The target is the divalent-cation tolerance protein CutA from Chlamydia.

Target sequence: MTAVLILTSFPSEESARSLARHLITERLASCVHVFPKGTSTYLWEGKLCESEEHHIQIKSIDIRFSEICLAIQEFSGYEVPEVLLFPIENGDPRYLNWLTILSYPEKPPLSD

Starting nanobody, numbered sequentially along the chain: EVQLVESGGGLVQAGGSLRLSCVASGITIEDDMMAWYRQPPGNERDWVATILGEFTRYADSVKGRFTVSRDNAKNTLYLQMNSLEPEDTATYYCWDYDNKIWGQGTLVTVSS

The predicted pose of the binder on its target:
């Protein structure tokens, strides 16, 4: 298993905070940072676009990714929300241990 | 050969204490996420406790009564069980999340 950083963006602070509380209380993540509103800039159909949204950083482990994706889909406001997974190459061992133990599922492994 | 071998189980009266040991061979468990599970007679395995580095987690049913620890010099995981009750009767297994290996189990019987 590997510690991961999962990045997403939500249109609403309220929905972002709801996702954060859900992920923590369900032990799907160990820490969720919801950032203040920022501006995304991009091209869409040849036009320069700007959107306001909240960046969200989710610290968890790789085996939780599918469940986190489902939660993001449920709580977002976007039909196809941005979800990016970044393996954490290295970090302070005590911090990584804390992150990992809080996010690991309690159910016994099914693949004996 | 890689294996985990539990010991220290036995018959104890309610209110008593036992310390279980899980000795690892063929692997080093110092940096591994390790857990204790238990299987009551006729039931499925239930999570008991997890340790990773200096961090521990416990099932609500054992919190305050059981302590998981390890001695890295002896490559050994421990479970100190205090204030035992008949409901704690089970076969206790150690599990290594990193190497995905179970021990053979040790039986604990708590008489009323």
């Amino acid at each position: 298993m590997t510690a991961v950083l999962i990045l997403t963006s939500f249109p609403s602070e309220e929905s972002a905070r709801s996702l954060a509380r859900h992920l923590i209380t369900e032990r799907l993540a160990s820490c969720v940072h919801v950032f203040p509103k920022g501006t995304s800039t991009y091209l869409w159909e040849g036009k320069l676009c700007e959107s306001e949204e909240h960046h969200i950083q989710i610290k968890s482990i790789d085996i939780r990714f599918s469940e986190i994706c489902l939660a993001i889909q449920e709580f977002s406001g976007y039909e196809v929300p941005e979800v990016l997974l970044f393996p954490i190459e290295n970090g302070d061992p005590r911090y990584l241990n804390w992150l990992t133990i809080l996010s690991y599922p309690e159910k016994p492994p099914l693949s004996d | 050969e890689v294996q985990l071998v539990e010991s220290g189980g036995g018959l104890v009266q309610a209110g008593g204490s036992l310390r279980l040991s899980c000795v690892a061979s063929g692997i080093t468990i110092e940096d591994d996420m390790m857990a204790w599970y238990r299987q009551p007679p006729g039931n499925e395995r239930d999570w008991v406790a997890t340790i990773l580095g200096e961090f521990t987690r416990y099932a609500d049913s054992v919190k305050g009564r059981f302590t998981v620890s390890r001695d890295n010099a002896k490559n050994t995981l421990y479970l100190q069980m205090n204030s035992l009750e008949p409901e704690d009767t089970a076969t206790y297994y150690c599990w290594d999340y990193d190497n995905k290996i179970w021990g053979q189990g040790t039986l604990v019987t708590v008489s009323s």

All structures and binding outcomes here are computer predictions, not measurements, with outcomes based on how a model rates the interface.

## Candidate 1: R57W

With the replacement R57W in CDR2, the nanobody ranks far worse than the starting design, which remains the baseline. The arginine forms a salt bridge with target E106, hydrogen-bonds to the target backbone at I101 and Y104, and lies against target I101 and the like-charged R27. The tryptophan variant cannot be placed reliably on the target. A rigid, neutral ring is probably a poor substitute for a flexible, charged hydrogen-bond donor.

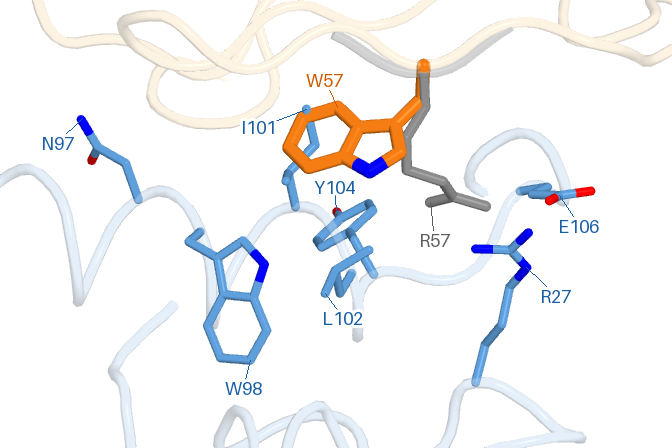
R57W laid onto the earlier design's pose, with the old side chain gray, the new one orange and target residues, including R27, I101, Y104 and E106, blue. These views use one predicted model apiece and draw its polar contacts as dashes; the text counts only contacts that most of the models share.

## Candidate 2: L52M

L52M in CDR2 is predicted to impair binding and is not kept. Leucine rests against N97, T100 and I101 on a target helix, whereas methionine retains N97 and T100 but loses I101. Both side chains are hydrophobic, so shape is the likely difference, with branched leucine fitting better against the target's isoleucine.

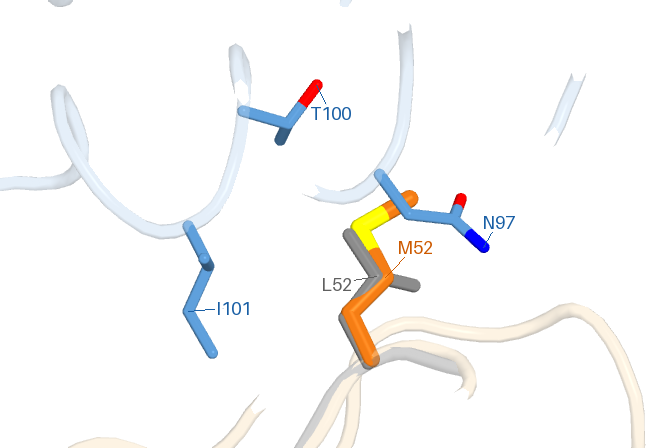
L52M beside target N97, T100 and I101.

## Candidate 3: Y97D

Computed binding goes up with Y97D in CDR3, and this candidate becomes the baseline. The binder's tyrosine contacts target M1 and Y104. Aspartate gives up M1 but stays against Y104 and adds a hydrogen bond to it, while binder Y37 gains contact with target P109. A carboxylate is a good acceptor for a tyrosine hydroxyl, which may contribute to the gain, as may the removal of a bulky ring.

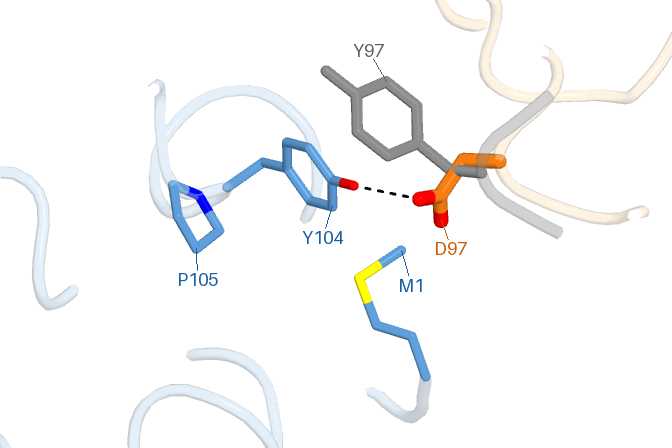
Y97D with target M1, Y104 and P105.

## Candidate 4: G53M and F55Y

Together, the CDR2 replacements G53M and F55Y are predicted to destabilize the complex, and neither is retained. Methionine packs against target N97, which glycine only grazes. Tyrosine preserves the phenylalanine's contacts with target N97, W98 and I101, but trades packing on R94 for a hydrogen bond to its backbone. These contacts do not readily explain the decline. Lost glycine flexibility or the cost of partly burying a hydroxyl could be responsible.

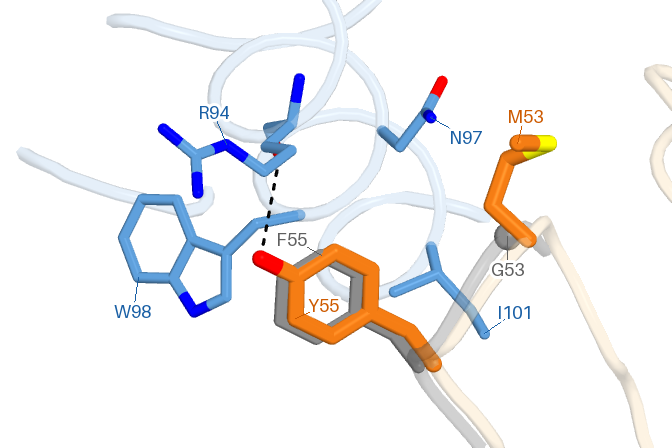
G53M and F55Y against target R94, N97, W98 and I101.

## Candidate 5: M33Q and I51M

The candidate carrying M33Q in CDR1 and I51M in CDR2 ranks worse, so the baseline stands. In that baseline, binder M33 reaches target M1, T100 and Y104, of which glutamine keeps only Y104. Position 51 has marginal contact with target I101 before and after. Reduced nonpolar packing at position 33 is a plausible cause, although an effect of I51M cannot be excluded.

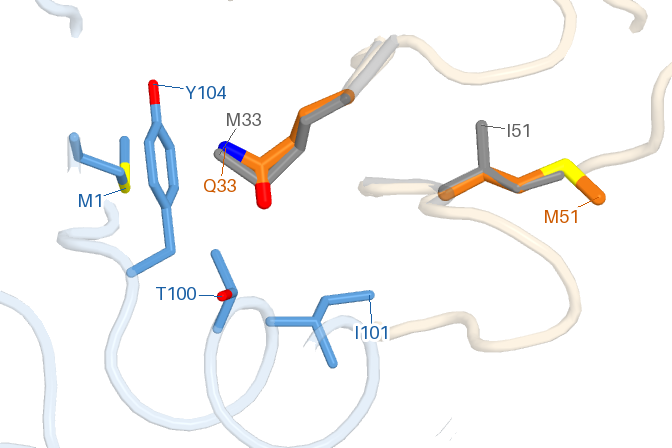
M33Q and I51M with target M1, T100, I101 and Y104.

## Candidate 6: L52H

L52H is predicted to be tolerated, with no clear gain, and leucine stays. Histidine maintains packing against target N97 and I101 and forms hydrogen bonds to N97 and T100. Elsewhere, binder M33 picks up target I101, and binder W102 picks up target S111. The imidazole appears to suit this partly polar patch, but its hydrogen bonds may only repay the cost of taking polar groups out of water.

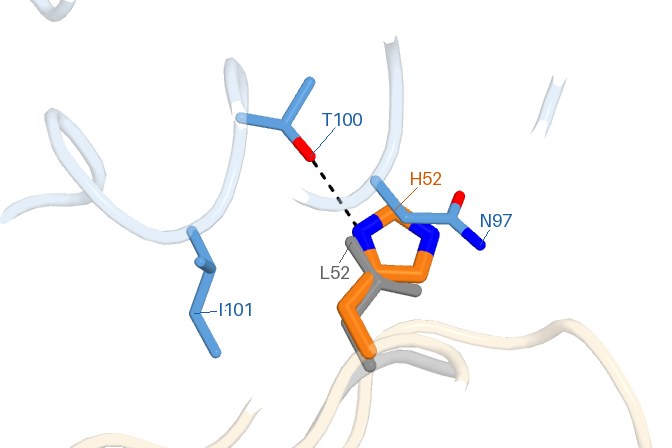
L52H beside target N97, T100 and I101.

## Candidate 7: L52I

Computed binding is essentially unchanged by L52I, which is not adopted. Isoleucine holds target N97 and I101 but lets go of T100. Binder M33 also loses target M1, and binder R57 loses target L102. Set beside the methionine result, this suggests that contact with target I101 matters more at position 52 than contact with T100.

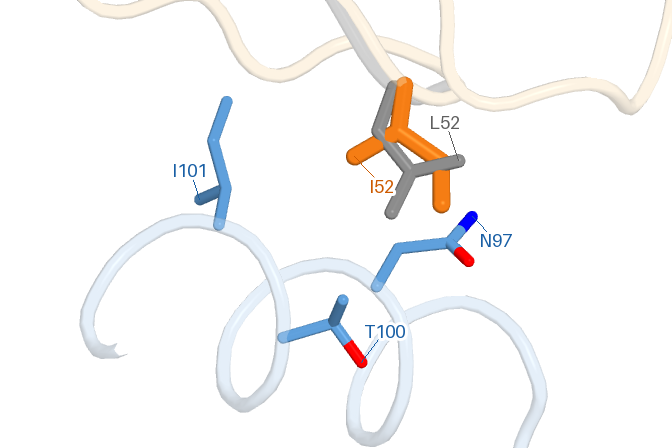
L52I with target N97, T100 and I101.

## Candidate 8: T50V and D97S

Combining T50V in CDR2 with D97S in CDR3 leaves the ranking about level, and the baseline is kept. Valine adds target Y104 to the I101 contact that threonine already makes. Serine loses the aspartate's hydrogen bond and only brushes target M1 and Y104. Meanwhile, binder Y37 gains a hydrogen bond to target Y104, and binder M33 reaches target I101. Gains and losses may cancel, so neither replacement is shown to be neutral alone.

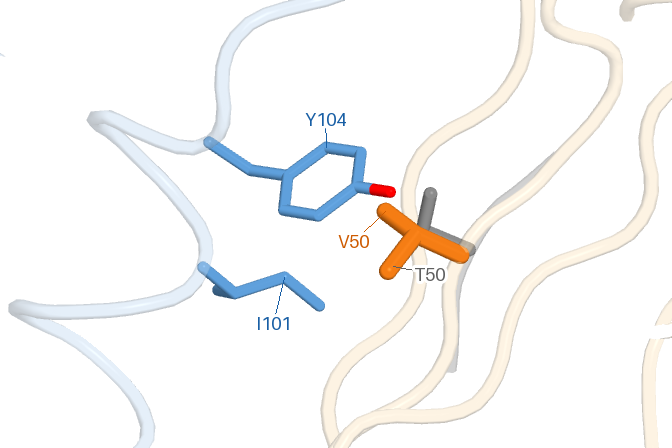
T50V next to target I101 and Y104.

## Candidate 9: L52F and F55L

L52F with F55L is predicted to be severely damaging, and the pair is dropped. Phenylalanine at 52 touches target N97 and T100 but, like methionine, misses I101. Leucine at 55 keeps target N97, W98 and I101 while losing R94, and the salt bridge from binder E54 to that arginine disappears. Since the swap preserves the loop's composition, the placement of the large ring seems to matter more than overall hydrophobicity.

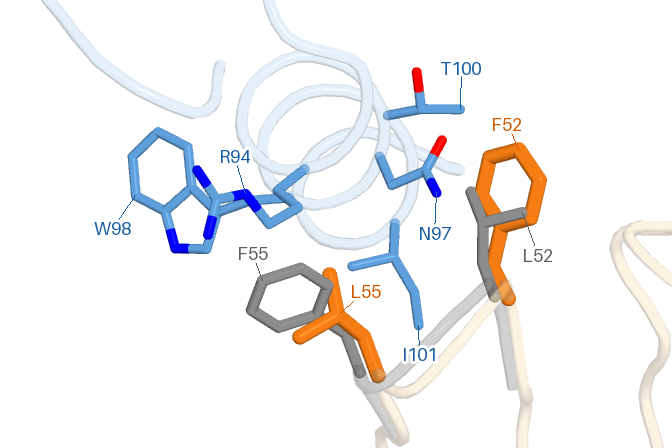
L52F and F55L along target R94, N97, W98, T100 and I101.

## Candidate 10: I51L and L52G

When I51L and L52G are introduced together, computed binding goes down, and the baseline holds. Leucine at 51 makes no consistent target contact. Glycine at 52 loses target T100 and scarcely reaches N97 or I101. Binder A35, W47 and T50 now meet target Y104, but binder D97 loses both its packing and its hydrogen bond there, and binder M33 loses target M1. Removing the side chain at 52 may let the interface settle into a less favorable arrangement, though I51L could contribute.

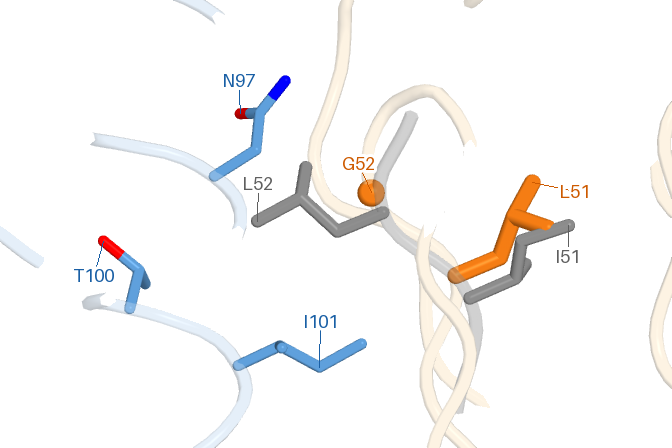
I51L and L52G near target N97, T100 and I101.

## Candidate 11: D97V and D98K

The CDR3 replacements D97V and D98K are predicted to stabilize the complex, and both enter the baseline. Valine lies against target Y104 without the aspartate's hydrogen bond. Binder position 98 has no persistent contact with the target as either aspartate or lysine, and binder M33 exchanges target M1 for I101.

The contacts offer no clear reason for the gain. The pair removes two negative charges and adds a positive one, which could alter loop conformation or longer-range electrostatics, but the credit cannot be assigned to either replacement.

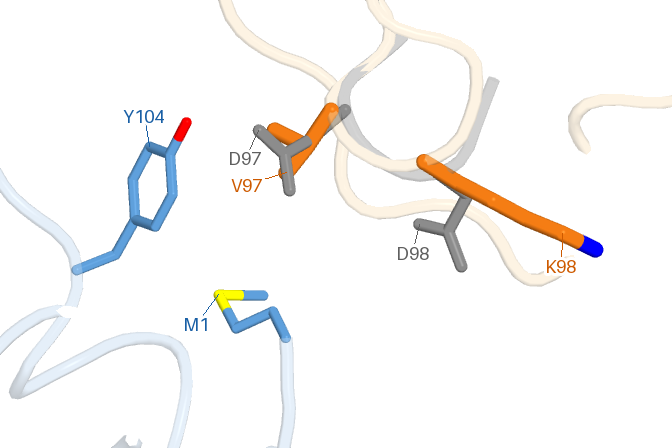
D97V and D98K with target M1 and Y104.

## Candidate 12: I51Q and E54Q

I51Q plus E54Q ranks about the same as the baseline and is not carried forward. Position 51 still only skims target I101. Glutamine at 54 remains against target R94 but, being neutral, cannot form the glutamate's salt bridge. That charge pair therefore appears dispensable, perhaps because water competes for both charges, unless I51Q happens to offset its loss.

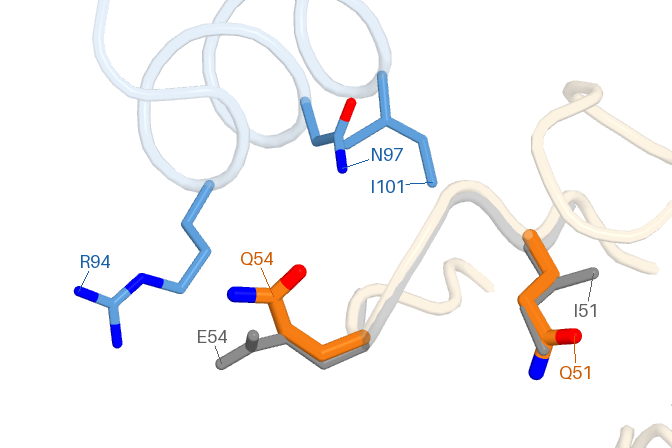
I51Q and E54Q with target R94, N97 and I101.

## Candidate 13: L52D

Computed binding falls sharply with L52D, so leucine is retained. The modelled complex is too uncertain to show what becomes of the contacts with target N97, T100 and I101. A likely difficulty is that a short, charged side chain would have to shed water beside the target's nonpolar I101. The tolerance of histidine suggests that this site accepts some polarity much more readily than a carboxylate.

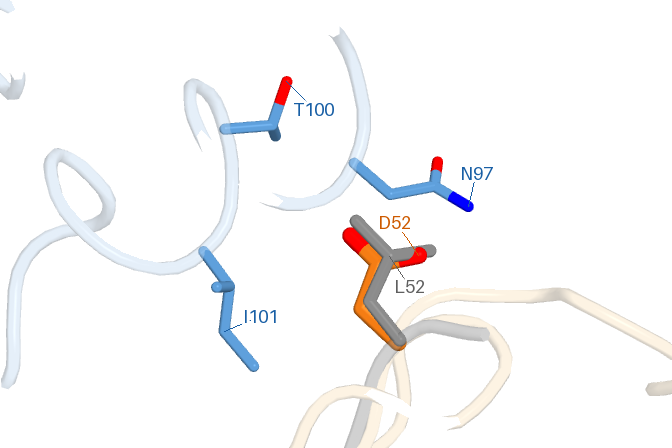
L52D laid onto the earlier design's pose, with target N97, T100 and I101.

## Candidate 14: T50E

T50E is predicted to impair binding greatly and is discarded. Glutamate keeps the threonine's contact with target I101 and even forms a salt bridge with target R27, while binder R45 loses target P108. The cost of fitting a longer, charged side chain beside a hydrophobic residue may outweigh the attraction. A new salt bridge in a model is thus no assurance of a better interface.

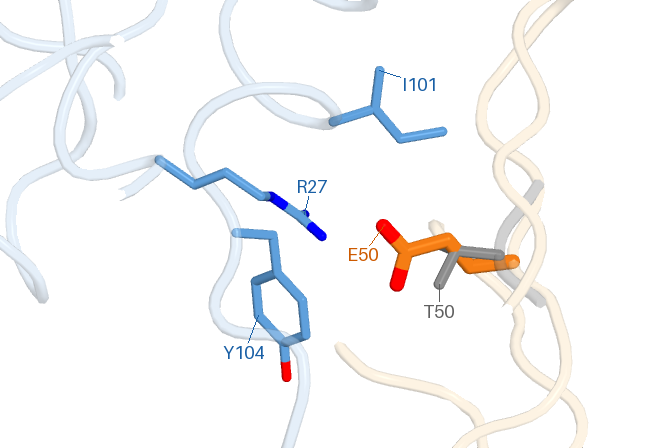
T50E among target R27, I101 and Y104.

## Candidate 15: L52A and F55V

With L52A and F55V, the candidate ranks worse, leaving the baseline in place. Both smaller side chains still touch target N97 and I101, but position 52 loses target T100 and position 55 loses target W98. The salt bridge between binder E54 and target R94 also goes. Binder W95 gains a hydrogen bond to target Y104 and binder V97 reaches target M1, yet these additions apparently cannot make up for thinner coverage of the helix.

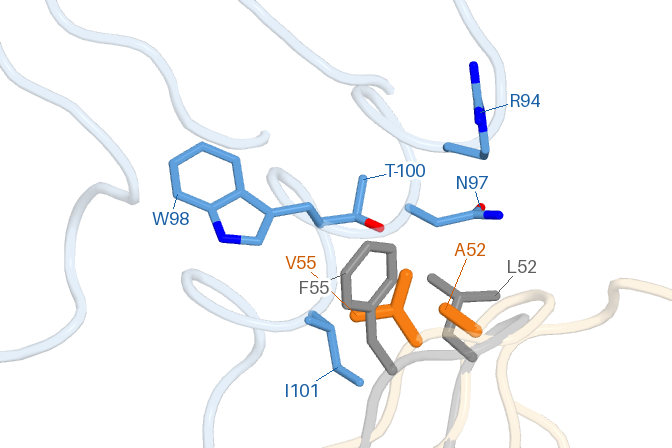
L52A and F55V facing target R94, N97, W98, T100 and I101.

## Candidate 16: T50V and G53S

Pairing T50V with G53S is predicted to be damaging, and neither is kept. Valine again adds target Y104 to its I101 contact, and serine, like glycine, hardly meets target N97. New hydrogen bonds join binder Y37 to target Y104 and binder R57 to the backbone of target L102, but binder L52 comes away from target I101.

Both candidates that replace G53 rank lower, hinting that glycine helps CDR2 take a suitable shape. Neither tests that replacement alone, so the inference is tentative.

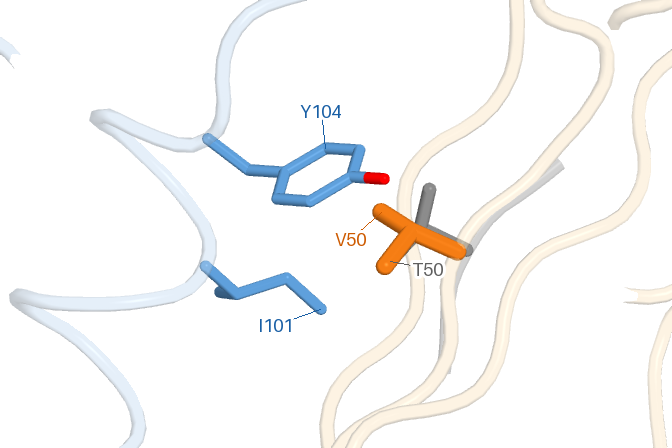
T50V with target I101 and Y104.

## Candidate 17: M33L and V97D

M33L in CDR1 with V97D in CDR3 is predicted to improve binding, and both join K98 in the baseline. Methionine at 33 contacts target T100, I101 and Y104, whereas leucine sits against target M1 and Y104. Aspartate at 97 keeps the packing on target Y104 and restores the hydrogen bond to it. Binder W95 also gains a hydrogen bond to that tyrosine, while binder R57 loses its bond to the backbone of target I101.

Combined nonpolar packing and hydrogen bonding around target Y104 plausibly account for the gain, although the two replacements are not separated in this background.

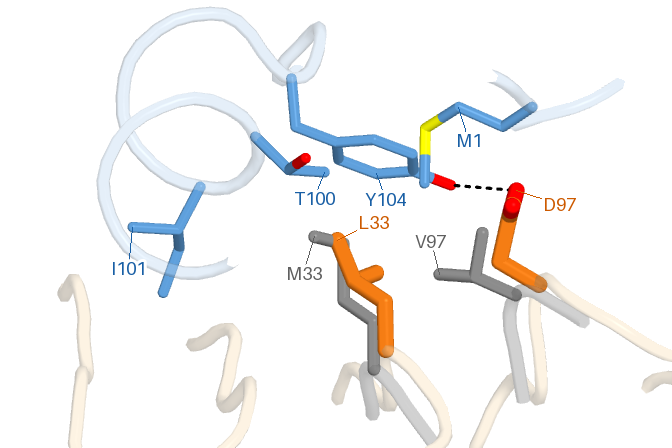
M33L and V97D with target M1, T100, I101 and Y104.

## Candidate 18: L33W and R57K

The combination of L33W and R57K ranks far worse and is set aside. No dependable binding arrangement emerges, so only the old contacts can guide interpretation. Tryptophan may be too large for the leucine's place against target M1 and Y104. Lysine preserves the charge at 57 but lacks the flat guanidinium group of arginine, which pairs with target E106 in a side chain that also lies along target R27, I101 and L102. Either change could be responsible.

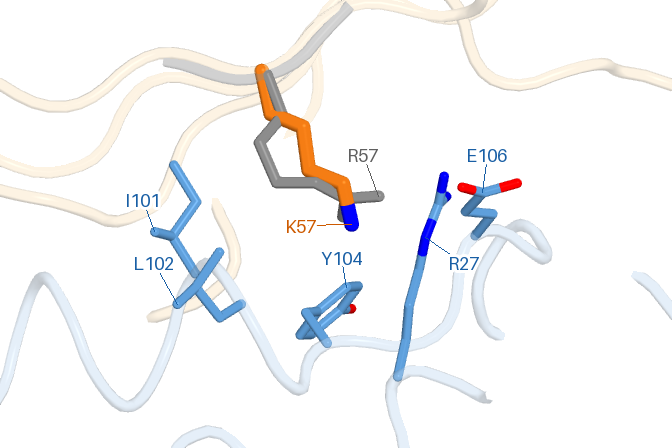
R57K with target R27, I101, L102, Y104 and E106.

## Candidate 19: L33E and F55Y

L33E and F55Y together are predicted to destabilize the complex strongly, and the baseline is unchanged. The nanobody's position on the target is again unresolved. Glutamate would bring a charge to where leucine meets target M1 and Y104, and tyrosine would add a hydroxyl to the ring covering target R94, N97, W98 and I101. Both a polar residue at 33 and F55Y appear in earlier unfavorable pairs, but neither is tested alone.

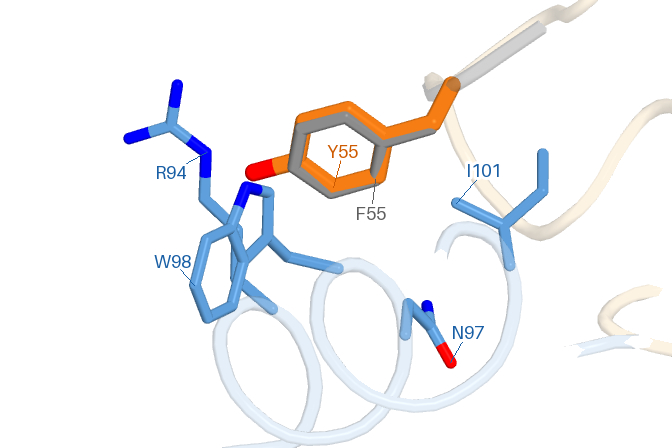
F55Y laid onto the earlier design's pose, with target R94, N97, W98 and I101.

## Final design and the target's preferences

The best design is candidate 17, which ranks far better than the starting nanobody and has a confidently predicted interface. It differs from the start by M33L, Y97D and D98K.

Final sequence: EVQLVESGGGLVQAGGSLRLSCVASGITIEDDLMAWYRQPPGNERDWVATILGEFTRYADSVKGRFTVSRDNAKNTLYLQMNSLEPEDTATYYCWDDKNKIWGQGTLVTVSS

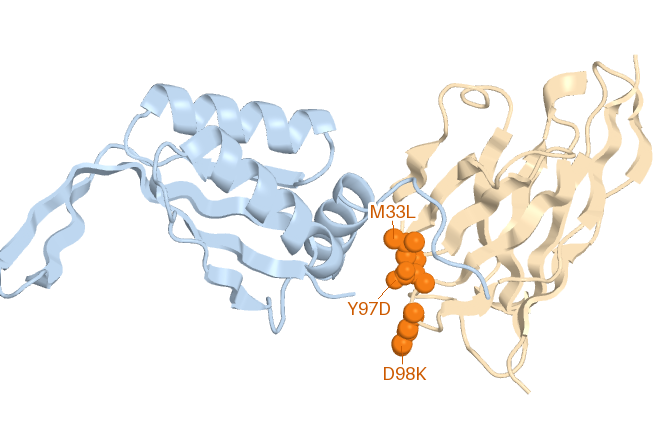
The whole final complex, with the target pale blue, the binder pale orange and the side chains that differ from the start as orange spheres.

The predictions favor a CDR2 that closely covers the target helix from R94 to L102. On the binder, this means small, uncharged T50, a medium-sized residue at 52 that reaches target I101 (leucine, isoleucine or histidine), and probably glycine at 53 and phenylalanine at 55. Arginine is favored at 57, where it pairs with target E106. The charge on binder E54 appears optional.

Around target Y104, the preferred combination is aliphatic leucine at binder position 33 and hydrogen-bonding aspartate at 97, supported by binder W95. Binder K98 accompanies them, with no steady contact or isolated benefit. The framework, untested here, completes the interface: binder Y37, R45 and W102 cover the target's P108–P109 segment, and binder W47 meets target E106.

The predictions argue most directly against glutamate at binder position 50, aspartate or methionine at 52, and tryptophan at 57. Paired replacements also caution against very small or bulky residues at 52, smaller residues or tyrosine at 55, polar or oversized residues at 33, and lysine at 57. Overall, they favor keeping a close, largely nonpolar fit around target I101 while adding hydrogen bonds to target Y104.